Scientist: A phenylalanine on a target loop sits against the antibody's VL domain. The target is a response regulator receiver domain-containing protein from Dyadobacter, possibly just one domain of it.

Target: MNNNILLIDDDPDDHEIFEFALGLAYPTATCEHSYNCQDAAEKIKKRLFPLPENIFLDFNMPMMELPKCLFAIHEALGVDHADIVILTGFAKADLPNFNAFGVVKVISKPSTIELLAEEIQDVVGYKARA

Starting Fv: VH: DVQLQESGPSLVKPSQTLSLTCSVTGDSIRHWNLSWIRKFPGNRLEYMGYVDDDGDTFYNPSLKSRISITRDTSKNQYYLDLNSVTTEDTATYYCANLTGSYWGQGTLVTVSA VL: DIVLTQSPATLSVTPGNSVSLSCRASQSVDHALHWYQQKSHESPRLLIKYGKILESGIPSRFRGRGRGTRFRLSINSVETEDFGMYFCQQVMQQPNTFGGGTKLEIK

Colleague: That is the target's Phe101, numbering sequentially along each chain. The structures and binding effects, however believable, are all computed rather than measured.

Scientist: The first candidate combines VH D53T, VH L98I and VL Q94E. VH Asp53 forms a salt bridge with target Lys105, VH Leu98 contacts target Asn99 and Ala130, and VL Gln94 grazes target Asn97. Is predicted binding lower or higher?

Colleague: Higher, so this becomes the reference, the design to beat. VH Thr53 gives up the salt bridge, VH Ile98 keeps only Asn99, and VL Glu94 still grazes Asn97. VL Tyr50 gains a hydrogen bond to the target's Ala100 backbone, but no single mutation can be credited.

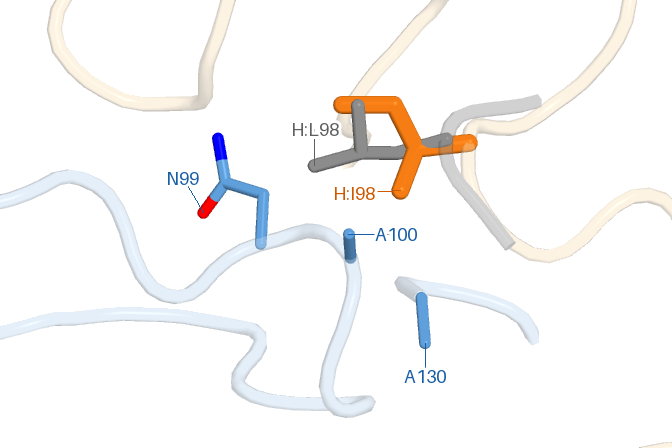
VH L98I beside target Asn99, Ala100 and Ala130, with the old side chain gray, the new one orange and the target blue. Throughout, dashed lines are the polar contacts of just the one model drawn; the discussion ignores those that don't recur across predictions.

Scientist: VL Leu54 brushes target Gly78 and Val79. How does L54M compare with the reference in predicted affinity?

Colleague: It matches closely, and the reference stays. Methionine makes the same faint contact, so this hydrophobic swap probably has little to act on.

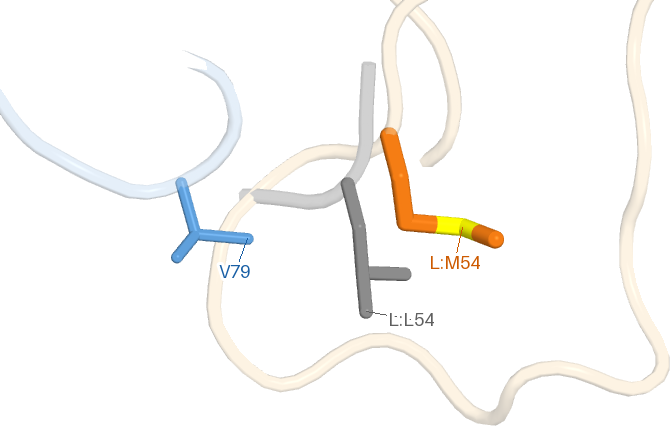
VL L54M beside target Val79.

Scientist: VH Gly100 has no steady target contact. Would G100R leave binding unaffected?

Colleague: No, predicted binding rises, and we keep it. The long, positive arginine reaches target Asp83, and that salt bridge is the likely reason. VH Asp27 and Trp32 also gain hydrogen bonds to target Tyr126, though VH Asp54 loses its pairing with target Lys105.

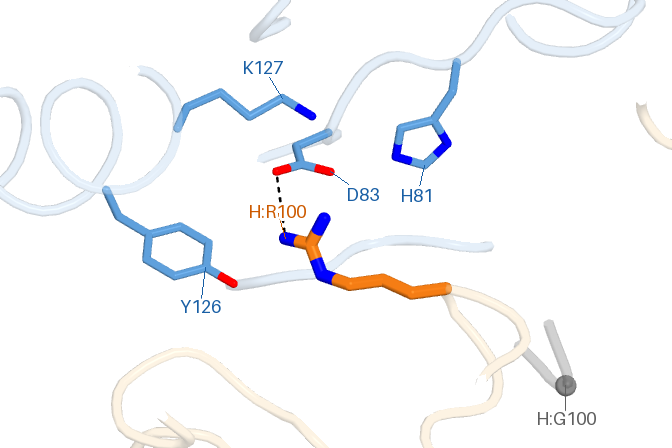
VH G100R near target His81, Asp83, Tyr126 and Lys127, with the old binder laid onto the new pose.

Scientist: VL Val91 rests on target Ala100. Does V91I retain, exceed or fall short of the reference's binding?

Colleague: It exceeds it in the prediction and carries forward. Isoleucine touches target Phe101 as well as Ala100, so its extra carbon probably fills out this hydrophobic contact.

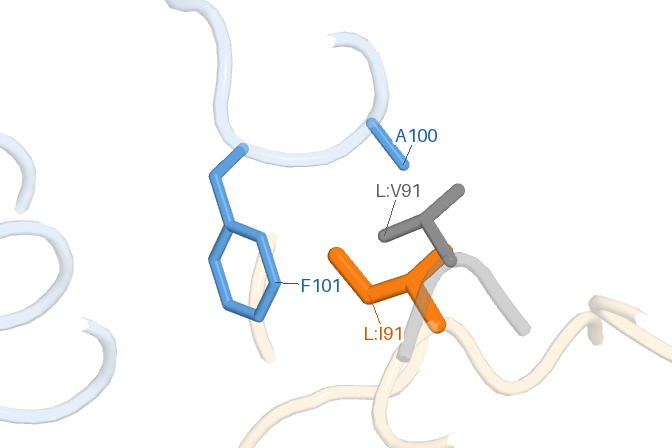
VL V91I beside target Ala100 and Phe101.

Scientist: VH Arg30 pairs with target Asp122. Is R30K a stronger or weaker binder?

Colleague: Stronger, as modelled, making it the new reference. Lysine keeps the same salt bridge, so the contacts don't explain the gain.

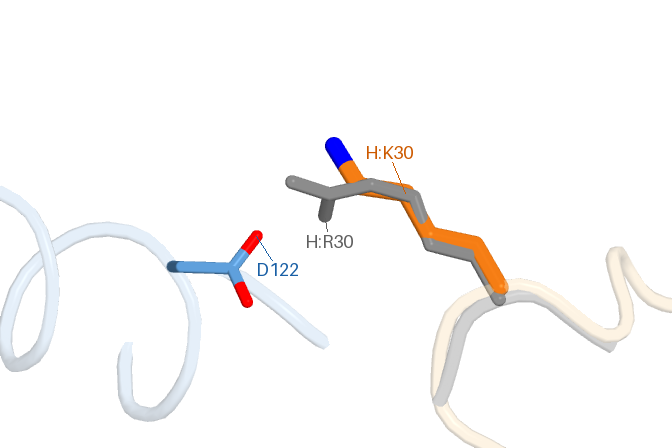
VH R30K beside target Asp122.

Scientist: Take VH D27M, VL K52Y and VL I91L together. VH Asp27 hydrogen-bonds to target Tyr126, VL Lys52 lies on target Phe71 and pairs with Glu75, and VL Ile91 touches target Ala100 and Phe101. Briefly, how does binding change?

Colleague: Predicted binding erodes badly, so we keep none of them. VH Met27 has no steady contact, VL Tyr52 trades the salt bridge for a hydrogen bond, and VL Leu91 misses Phe101. Any of these losses could contribute.

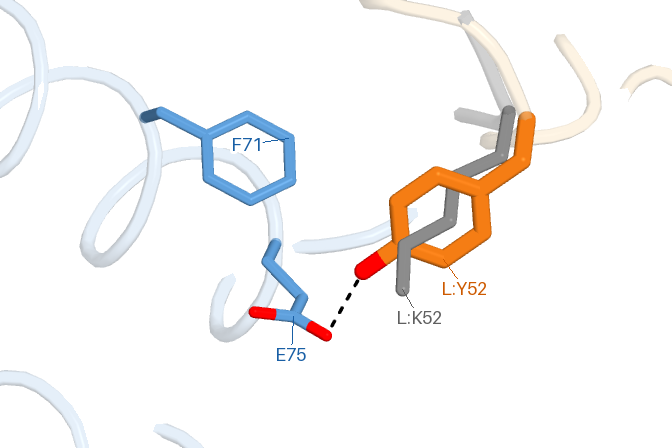
VL K52Y beside target Phe71 and Glu75.

Scientist: VL His31 sits against target Phe71. Is binding lower or higher after H31K?

Colleague: Lower, by prediction, even though lysine keeps Phe71 and adds a salt bridge to target Glu75. VL Lys52 loses Phe71, and VL His34 loses its hydrogen bond to the target's Ala100 backbone. Perhaps another lysine near Glu75 unsettles its neighbors.

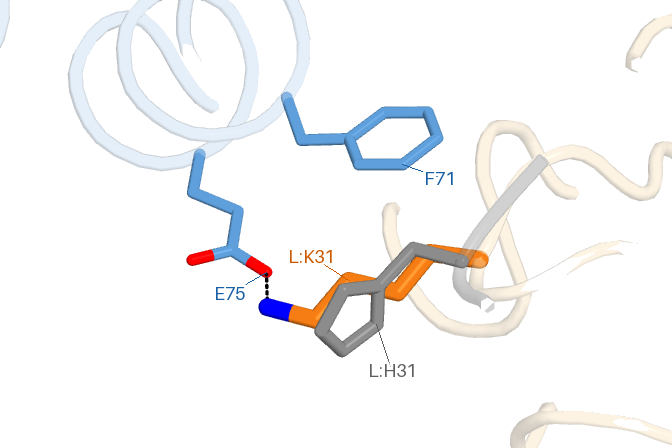
VL H31K beside target Phe71 and Glu75.

Scientist: VH Gly55 makes no lasting contact with the target. How does G55D compare with the reference?

Colleague: Its computed affinity falls short. Aspartate finds no partner either, while VH Ser35 loses its hydrogen bond to target Asn99 and VL Glu94 packs less against target Asn97. The loop may need glycine's flexibility, or tolerate no more negative charge.

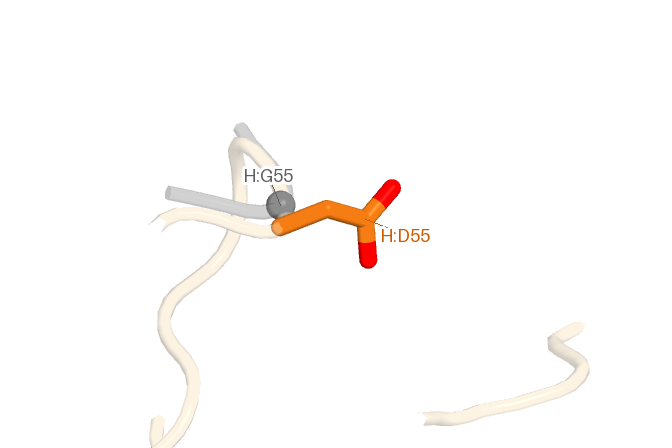
VH G55D, with no target residue close enough to draw.

Scientist: Consider VH N33I, VH Y50L and VL E94W. VH Asn33 hydrogen-bonds to target Asn99 and the Val104 backbone, and VH Tyr50 lies against target Asn97. VL Glu94 touches target Pro96 and bonds to the Asn97 backbone. Is binding unaffected?

Colleague: No, it is expected to drop. VH Ile33 touches the same residues without hydrogen bonds, VH Leu50 shifts to Pro96, and VL Trp94 rests on Pro96 while its backbone bonds to Asn97. Hydrophobic packing may be a poor substitute on this polar stretch, though the mutations can't be separated.

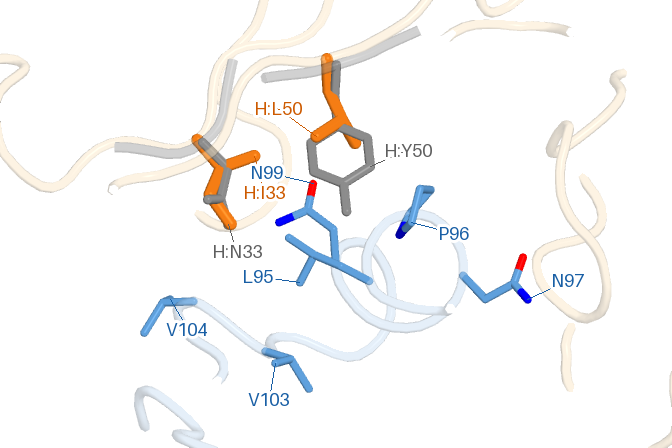
VH N33I and Y50L near target Leu95, Pro96, Asn97, Asn99, Val103 and Val104.

Scientist: VH His31 hydrogen-bonds to target Asp122 and leans on Tyr126. Does H31G retain, exceed or fall short of the reference's binding?

Colleague: It falls far short in the model. Glycine hardly reaches Tyr126, and VH Asp27 loses that residue too, although VH Lys30 now touches it. The histidine ring probably both grips the target and steadies its own loop.

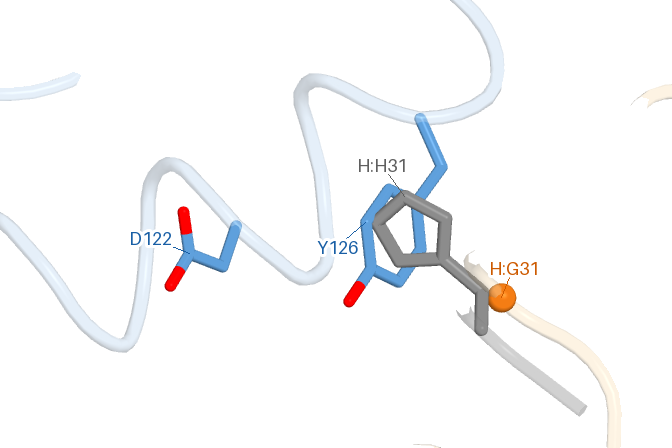
VH H31G beside target Asp122 and Tyr126.

Scientist: VH Arg100 now pairs with target Asp83 and touches Ala128. Is the reversal, R100G, stronger or weaker?

Colleague: Much weaker, by prediction. Glycine holds no steady contact, and the hydrogen bonds from VH Asp27 to target Tyr126 and VH His31 to target Asp122 disappear. Arginine seems to anchor more than its immediate surroundings.

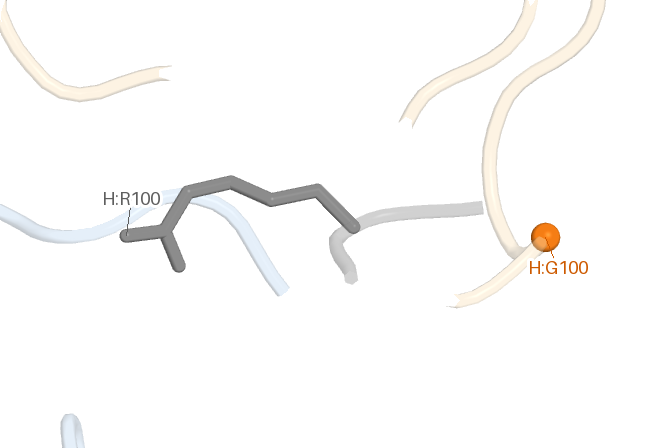
VH R100G, with the old binder laid onto the new pose and no target residue close enough to draw.

Scientist: And how does VH R100I change binding, starting from those same Asp83 and Ala128 contacts?

Colleague: It sharply erodes predicted binding. Isoleucine lies against target Ala128 and Arg129 but cannot pair with Asp83. Together with the glycine result, that suggests this position needs charge and reach rather than bulk alone.

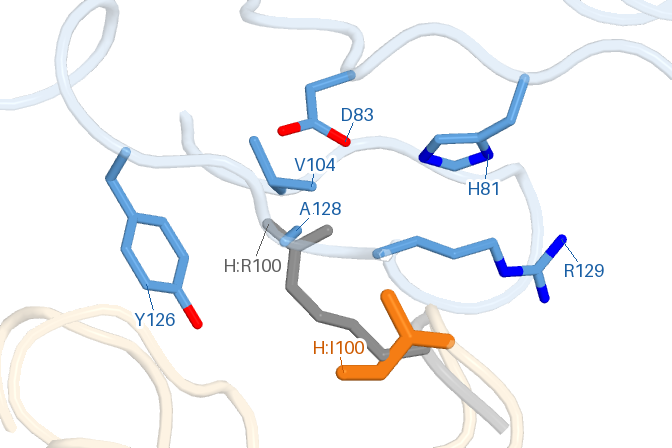
VH R100I near target His81, Asp83, Val104, Tyr126, Ala128 and Arg129.

Scientist: VH Asp56 packs against target Lys92 and forms a salt bridge with it. Is binding lower or higher after D56K?

Colleague: The prediction is far lower. The new lysine manages only a hydrogen bond to the Lys92 backbone. Putting a positive charge where an acid met a lysine probably accounts for the loss.

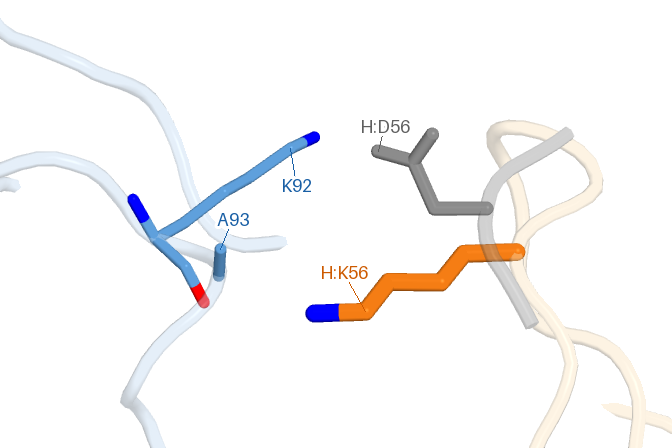
VH D56K beside target Lys92 and Ala93.

Scientist: VH Asp54 and Asp56 both pair with target Lys92, while VL Ser56 skims target Val79. How does a candidate with VH D54S, VH D56E and VL S56F compare with the reference?

Colleague: Its predicted affinity falls well short. VH Glu56 keeps its salt bridge, VH Ser54 loses its own, and VL Phe56 still only skims Val79. Losing an acid near Lys92 is a plausible cause, but that mutation isn't isolated.

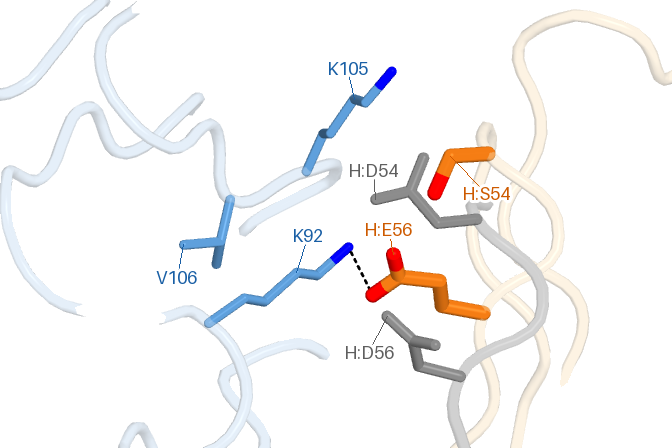
VH D54S and D56E near target Lys92, Lys105 and Val106.

Scientist: Now take VH R100S, VL Y50R and VL I53T. VH Arg100 holds target Asp83, VL Tyr50 contacts target Phe71, His74 and Phe101, and VL Ile53 covers target Phe71, His74, Glu75 and Gly78. Would binding be unaffected?

Colleague: No, predicted binding drops steeply. The complex can't be modelled reliably, so the new contacts are unknown. Removing the Asp83 partner while making the aromatic patch's cover more polar may be responsible.

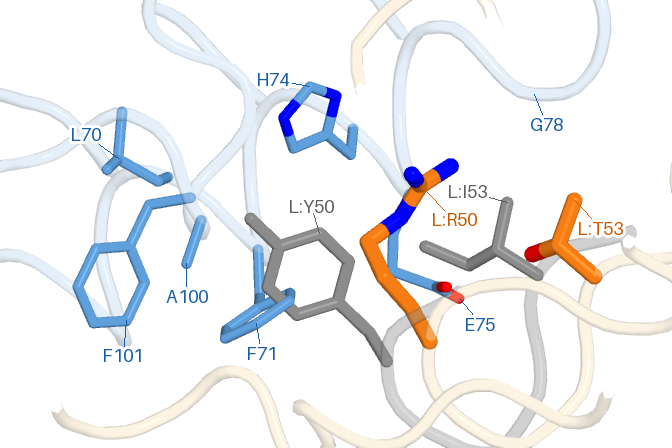
VL Y50R and I53T near target Leu70, Phe71, His74, Glu75, Gly78, Ala100 and Phe101.

Scientist: Which design is best overall?

Colleague: The reference carrying VH R30K, D53T, L98I and G100R, with VL V91I and Q94E. It is predicted to bind far better than the start, with moderate confidence in the modelled interface.

Final Fv: VH: DVQLQESGPSLVKPSQTLSLTCSVTGDSIKHWNLSWIRKFPGNRLEYMGYVDTDGDTFYNPSLKSRISITRDTSKNQYYLDLNSVTTEDTATYYCANITRSYWGQGTLVTVSA VL: DIVLTQSPATLSVTPGNSVSLSCRASQSVDHALHWYQQKSHESPRLLIKYGKILESGIPSRFRGRGRGTRFRLSINSVETEDFGMYFCQQIMQEPNTFGGGTKLEIK

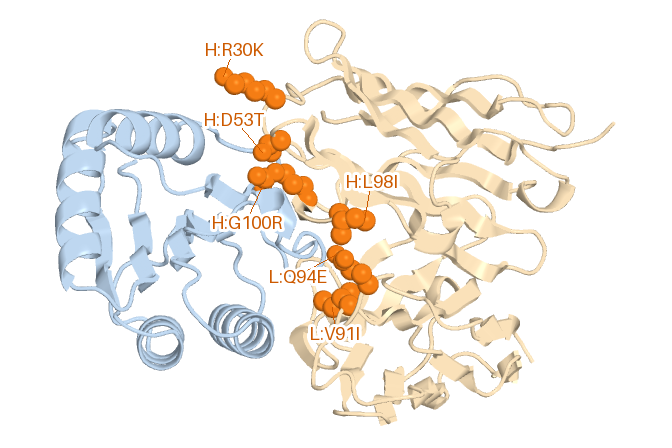
The whole final complex, with the target pale blue, the binder pale orange and the side chains that differ from the start as orange spheres.

Scientist: So what does this target want from a binder?

Colleague: The predictions favor arginine at VH 100 for target Asp83, lysine over arginine at VH 30 for Asp122, and histidine at VH 31 for Asp122 and Tyr126. They also favor isoleucine at VL 91 against target Ala100 and Phe101, and aspartate over lysine at VH 56, facing target Lys92.

Less certainly, since these change only in combinations, they favor keeping acids at VH 27 and 54, hydrogen-bonding asparagine at VH 33, and VL Tyr50, Lys52 and Ile53 over the target's Phe71 patch. They argue against stripping the side chain from VH 31 or the charge from VH 100, and against adding charge at VL 31 or VH 55, even where it makes a new salt bridge, as at VL 31.